# Interface mutations in a minibinder against Daphnia glutaredoxin-2

The starting design was an 86-residue minibinder that laid its second and third helices against mitochondrial glutaredoxin-2 from Daphnia. All structures and binding changes described here were computed, not measured.

Target sequence: MGINSSSPSSEMSGAVTNAIRQRISQNTVVIYSKTYCPYCTMAKEVFDKMRQPYDLIELDQVQDSEQIQDALGKMTGTRTVPRVFVKGQCIGGGTDTQSLYKQGKLQDMLK

Starting design: SVEEIKREIRKAAREGIKFFKQAVDKLEKEGSELAKARLRTLKKFAAVFAKAMKIFYGGGLSEKELKKILEIVEDFRDNAADVLAQ

Computed backbone of the complex, before any changes:
Amino acid sequence: MGINSSSPSSEMSGAVTNAIRQRISQNTVVIYSKTYCPYCTMAKEVFDKMRQPYDLIELDQVQDSEQIQDALGKMTGTRTVPRVFVKGQCIGGGTDTQSLYKQGKLQDMLK
Amino acid sequence: SVEEIKREIRKAAREGIKFFKQAVDKLEKEGSELAKARLRTLKKFAAVFAKAMKIFYGGGLSEKELKKILEIVEDFRDNAADVLAQ
Repeated sequence: MGINSSSPSSEMSGAVTNAIRQRISQNTVVIYSKTYCPYCTMAKEVFDKMRQPYDLIELDQVQDSEQIQDALGKMTGTRTVPRVFVKGQCIGGGTDTQSLYKQGKLQDMLK
Repeated sequence: SVEEIKREIRKAAREGIKFFKQAVDKLEKEGSELAKARLRTLKKFAAVFAKAMKIFYGGGLSEKELKKILEIVEDFRDNAADVLAQ
């Protein structure tokens, strides 16, 4: 008897990863964030200063935050917030974002 | 359970304090402008952590509130650990 069954957790992980990939491909800047995190505030302030619109996900306000952070960890090497994406590529966290901005490199990426 | 969450909060807090002290030492020794910015922000997170722990020790928290405290404490620990991993 060969009933083929997939693990629901494996299928859920793949669906979460695909949703992240779709979001980062559809939005120039995406920030995965938590409302209380100072590093997240740092990243937001950089893009606000540049008047650069960003898609924002406050993970402390969504039901599947743990699954999203696990997927981000596997995709980027780090599960902590913020996870900042510019043109589909992870640029790191809040201090990485600020550093690129101070160097002028973030501005060049967004041209 | 409530008691399990409280134990997890205390465990994560101890780890967070340990990693924070090591991360502060590491960033102070690096001394670069990037390291200074990371240190200032980590210290802000330590203030958020300290407030969360003050609320925790004040008692009277629901299970939902305790889970929120745990999330904050674990995020602080993990951010401090990230400094050490670099």

Binder helix 2 covered the target's helical Pro38, Tyr39, Met42 and Thr95, while helix 3 met its loop residues Lys34, Tyr36 and Thr80. Each design was built from, and compared with, the running best.

## Aspartate 75 to tyrosine, aspartate 78 to proline

Binder Asp75, on helix 3, formed a salt bridge with target Lys34 and a hydrogen bond with Tyr36; binder Asp78 grazed target Thr80. The predicted consequence of replacing both was greatly weakened binding. No reliable pose emerged. Lost polar bonds, a proline-distorted helix, or both could have been responsible.

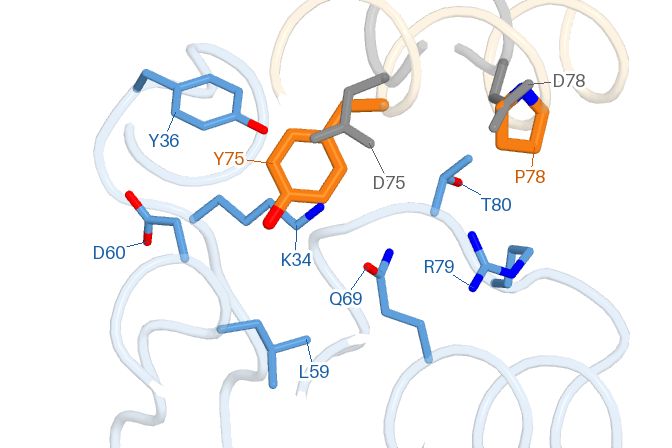
Aspartate 75 to tyrosine and aspartate 78 to proline, overlaid on the earlier pose (old side chains gray, new orange), with target residues including Lys34, Tyr36 and Thr80 in blue. Here and below, any dashes link polar atoms that lie close in one sampled model; the text goes by what most predictions agree on, which may be fewer bonds.

## Leucine 34 to valine, aspartate 75 to glutamate

Binder Leu34, on helix 2, rested against target Thr95; it was shortened while Asp75, the partner of target Lys34, was lengthened. In modelled binding, this design was impaired. It could not be placed confidently, and either mutation might have contributed.

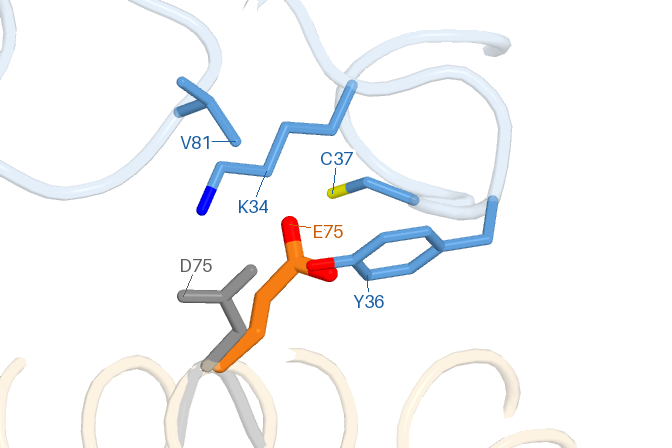
Aspartate 75 to glutamate, overlaid on the earlier pose beside target Lys34 and Tyr36.

## Aspartate 75 to glutamine

Here only the binder aspartate holding target Lys34 and Tyr36 changed. The design was expected to lose much of its affinity. The pose was again uncertain, suggesting that this loop needed a short, negatively charged partner.

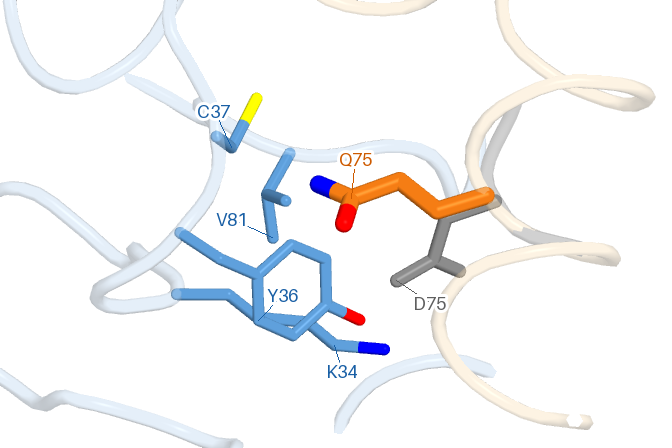
Aspartate 75 to glutamine, overlaid on the earlier pose beside target Lys34 and Tyr36.

## Glutamate 71 to methionine

Binder Glu71, on helix 3, also formed a salt bridge with target Lys34. Per the model, methionine probably boosted affinity greatly, and this design became the running best. Met71 lay against target Lys34, Tyr36 and Asp60, and binder Leu42 gained packing against target Tyr39. Nonpolar coverage apparently outweighed a second salt bridge in this setting.

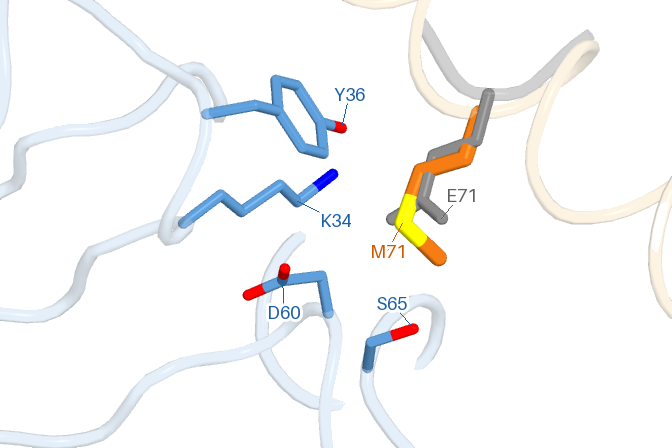
Glutamate 71 to methionine, with target Lys34, Tyr36 and Asp60.

## Leucine 34 to phenylalanine, alanine 37 to leucine

On helix 2, binder Leu34 touched target Thr95, and Ala37 scarcely reached target Met42 and Gln98. The predicted consequence of enlarging both was preserved binding, and neither mutation was kept. Phe34 added target Ser99 and Leu37 met target Met42, Thr95 and Gln98, but binder Leu42 lost its packing against target Tyr39, perhaps offsetting these gains.

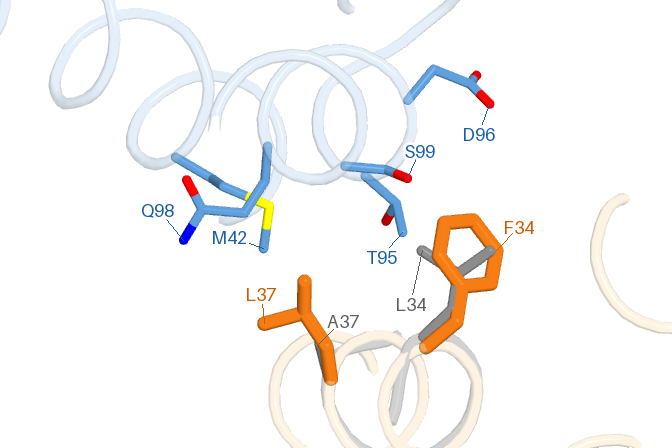
Leucine 34 to phenylalanine and alanine 37 to leucine, with target Met42, Thr95, Gln98 and Ser99.

## Leucine 34 to arginine, alanine 52 to glutamine

Binder Leu34 leaned on target Thr95, whereas Ala52, further along helix 2, had no stable contact. In computed binding, this design was improved, and both mutations were carried forward. Arg34 still touched target Thr95 and added a salt bridge to Asp96. That pairing was a plausible cause, although Gln52, which made no lasting contact, was never tested separately.

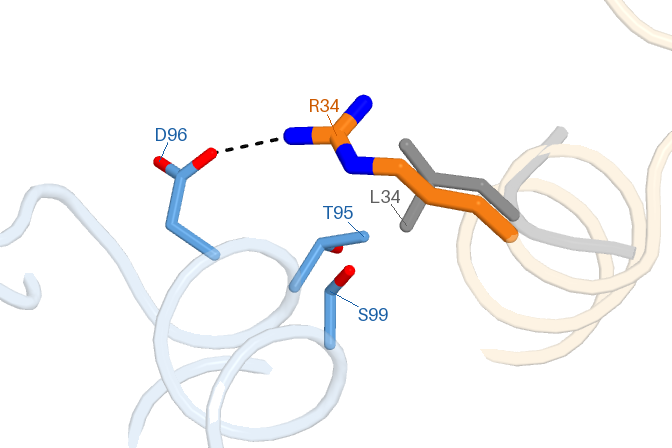
Leucine 34 to arginine, with target Thr95, Asp96 and Ser99.

## Leucine 42 to methionine, aspartate 82 to histidine

Binder Leu42 (helix 2) held target Tyr39, and Asp82 (helix 3) held target Thr80, each through packing and hydrogen bonding. The design was expected to suffer a large loss of affinity. Met42 only brushed target Tyr39, and His82 shifted to target Thr78. Binder Arg34 lost its contacts and Arg38 its backbone hydrogen bond, suggesting that helix 2 had loosened.

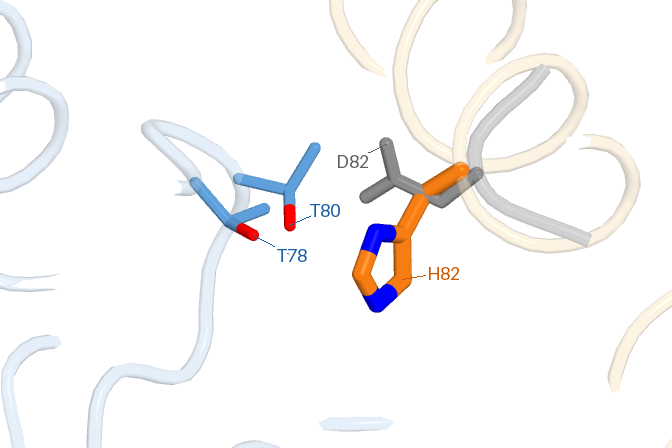
Aspartate 82 to histidine, with target Thr78 and Thr80.

## Threonine 41 to leucine, methionine 71 to glutamate

Binder Thr41, on helix 2, nestled among target Pro38, Tyr39 and Met42; Met71 covered target Lys34, Tyr36 and Asp60. According to the model, the pair probably lowered affinity sharply. Leu41 lost target Pro38, and binder Arg34 and Arg38 suffered the same losses as before. Salt bridges from binder Glu71 and Lys68 to target Lys34 and Asp60, respectively, seemingly could not compensate. Neither mutation could be blamed alone.

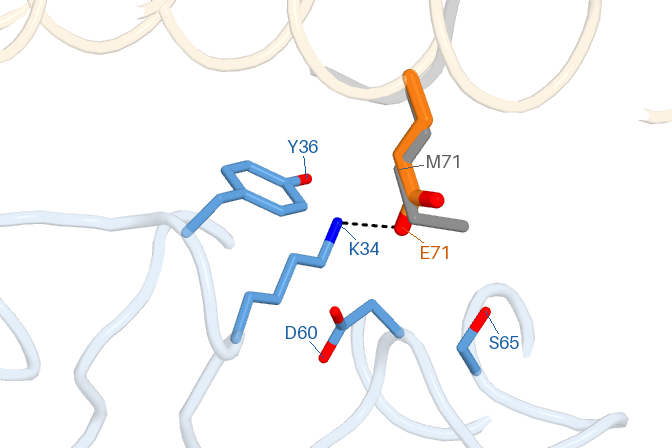
Methionine 71 to glutamate, with target Lys34, Tyr36 and Asp60.

## Phenylalanine 45 to arginine

Binder Phe45, on helix 2, lay across target Tyr36, Cys37, Pro38 and Tyr39. The computed consequence of introducing arginine was severely weakened binding. Arg45 found no stable partner and the binder sat differently, probably because a flexible, charged chain could not replace a ring on this largely nonpolar patch.

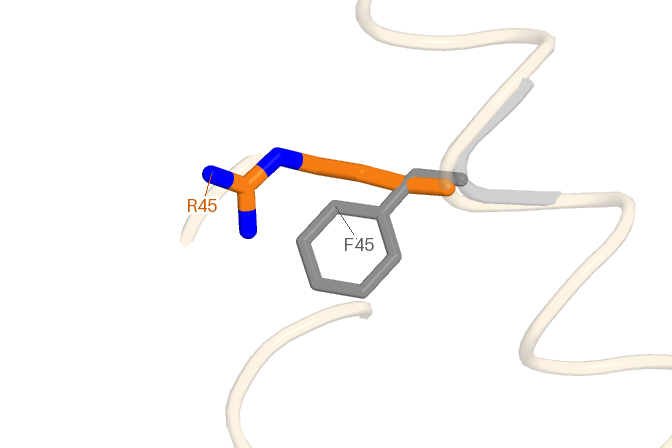
Phenylalanine 45 to arginine, with the earlier binder overlaid on the new pose.

## Arginine 38 to asparagine, valine 48 to isoleucine

On helix 2, binder Arg38 touched target Tyr39 and Thr95, with a backbone hydrogen bond to the former; Val48 skimmed target Tyr36 and Pro38. Predicted binding was improved, making this design the running best. Asn38 added a hydrogen bond to target Tyr39 and Ile48 settled against target Pro38, although binder Leu42 lost its backbone bond. Either new contact might have explained the gain.

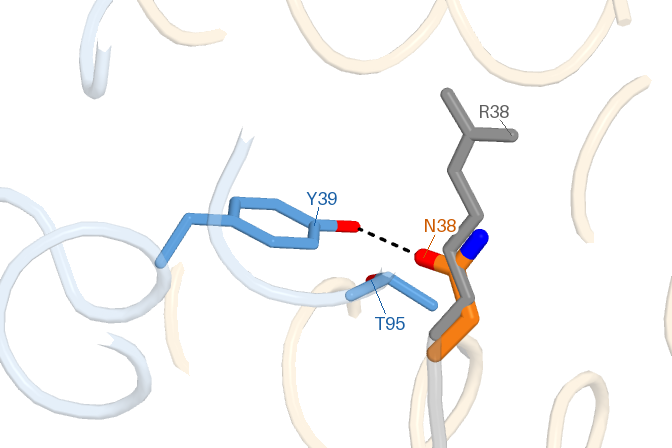
Arginine 38 to asparagine, with target Tyr39 and Thr95.

## Methionine 71 to glutamate

Binder Met71, lying against target Lys34, Tyr36 and Asp60, was now reverted alone. The design was expected to roughly match the affinity of the running best, which was retained. Glu71 packed against target Lys34 and Tyr36 while restoring its salt bridge, and binder Lys68 engaged target Tyr36 and Asp60. Glutamate had lacked this packing at the start, which might explain why methionine no longer held an advantage.

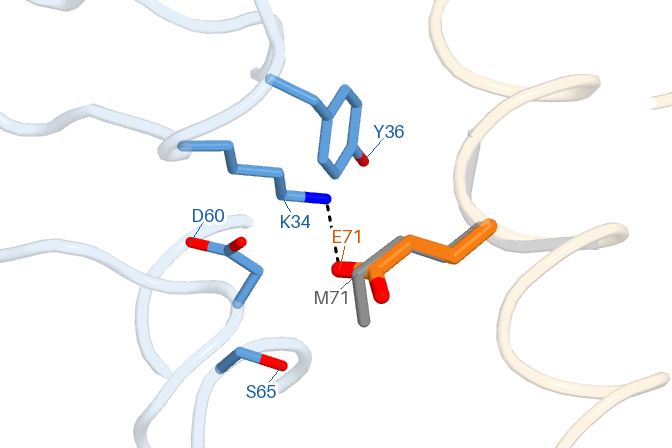
Methionine 71 to glutamate, beside target Lys34, Tyr36 and Asp60.

## Phenylalanine 20 to tyrosine, methionine 71 to glutamate

The same reversion beside target Lys34 was combined with a mutation of binder Phe20, on helix 1, which had no persistent target contact. Per the model, the pair probably did not alter affinity, and it was set aside. Binder Glu71 and Lys68 behaved as before, while Tyr20 stayed out of the interface, presumably mattering little.

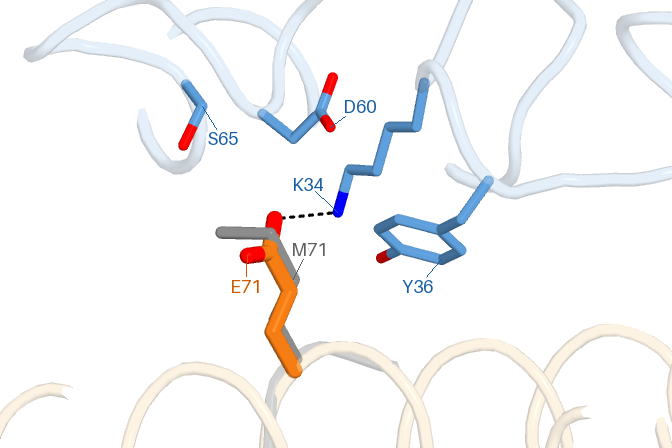
Methionine 71 to glutamate, near target Lys34, Tyr36 and Asp60.

## Methionine 71 to glutamate, aspartate 82 to glutamate

The reversion was next paired with lengthening binder Asp82, which hydrogen-bonded to target Thr80. The predicted consequence was preserved binding, leaving the running best in place. Glu71 repeated its contacts; Glu82 kept the hydrogen bond and formed a salt bridge with target Arg83. Lost packing against target Thr80 perhaps cancelled that benefit.

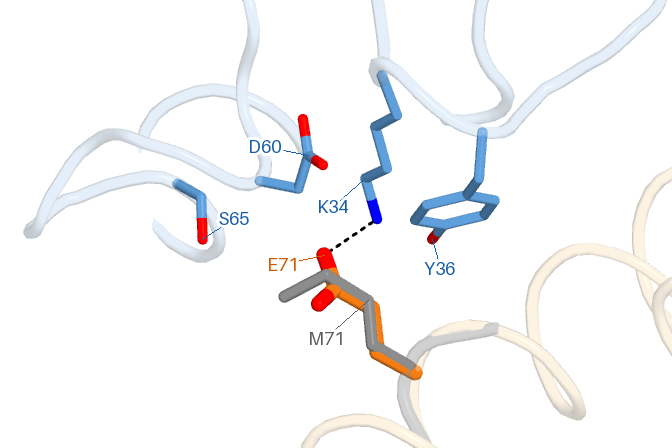
Methionine 71 to glutamate, with target Lys34, Tyr36 and Asp60.

## Arginine 34 to lysine, threonine 41 to methionine

Binder Arg34 engaged target Thr95, Asp96 and Ser99, and Thr41 touched target Pro38, Tyr39 and Met42. In modelled binding, this design was essentially unchanged and was not adopted. Lysine maintained the salt bridge to target Asp96, and methionine, unlike leucine earlier, kept all of threonine's partners, which probably explained the tolerance.

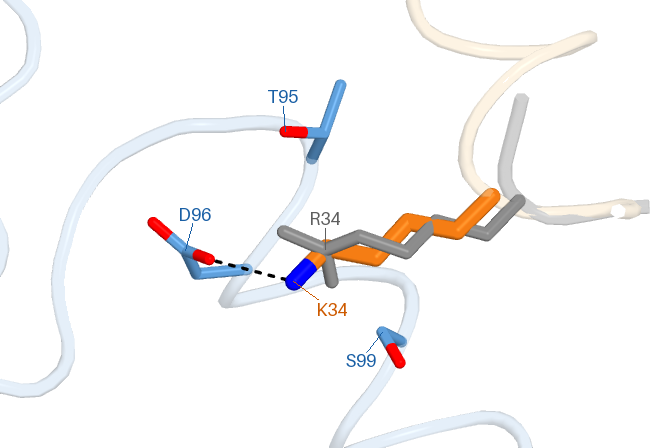
Arginine 34 to lysine, with target Thr95, Asp96 and Ser99.

## Isoleucine 48 to valine, methionine 71 to glutamate

Binder Ile48 rested on target Pro38, and Met71 on target Lys34, Tyr36 and Asp60. With both reverted, the design was expected to keep about the same affinity, and the running best stood. Glu71 again combined packing with a salt bridge, while Val48 hardly reached the target. Isoleucine thus seemed dispensable, pointing to binder Asn38 as the likelier source of their joint gain.

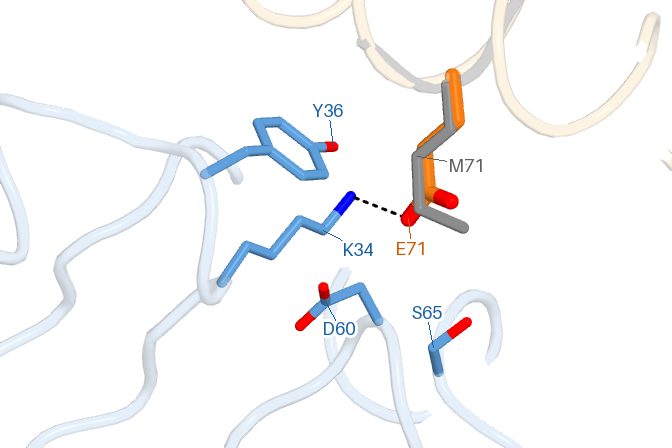
Methionine 71 to glutamate, alongside target Lys34, Tyr36 and Asp60.

## Asparagine 38 to serine

Binder Asn38 hydrogen-bonded to target Tyr39 and touched Thr95. According to the model, serine probably left affinity unaltered, and asparagine was retained. Ser38 kept the hydrogen bonds but lost target Thr95, suggesting that this packing contributed little.

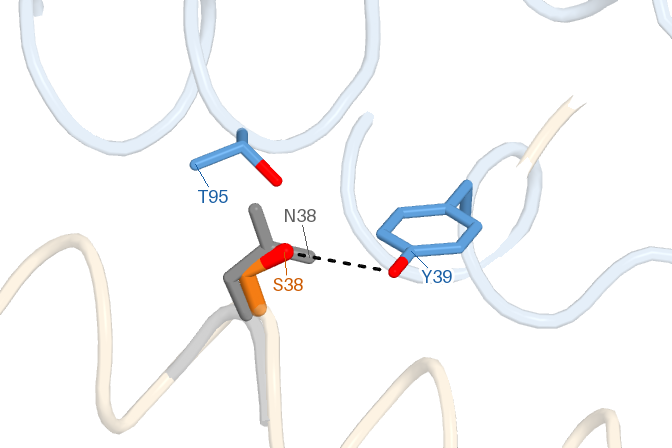
Asparagine 38 to serine, with target Tyr39 and Thr95.

## The resulting design and the target's preferences

The best design overall carried Arg34, Asn38, Ile48, Gln52 and Met71. It was predicted to bind far better than the start, through a confidently modelled interface.

Final design: SVEEIKREIRKAAREGIKFFKQAVDKLEKEGSERAKANLRTLKKFAAIFAKQMKIFYGGGLSEKELKKILMIVEDFRDNAADVLAQ

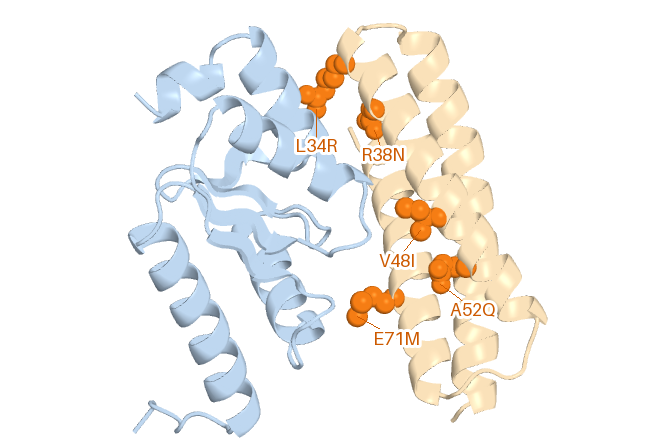
The final complex, with the target pale blue, the binder pale orange and side chains differing from the start as orange spheres.

The predictions favored two binder anchors: an aromatic ring at 45 over target Tyr36 to Tyr39, and aspartate at 75 against target Lys34 and Tyr36. Around these, they favored a positive charge at binder position 34 facing target Asp96, a small hydrogen-bonding residue at 38 facing target Tyr39, and a side chain at 71 that packed against target Lys34 and Tyr36, whether methionine or, in later designs, glutamate. Threonine or methionine served at binder position 41, as did either acid at 82.

The clearest binder mutations to avoid were arginine at 45 and glutamine at 75, where every design lacking aspartate fared worse. Valine at 34, leucine at 41, methionine at 42, proline at 78 and histidine at 82 were also suspect, although each was disfavored only alongside another mutation.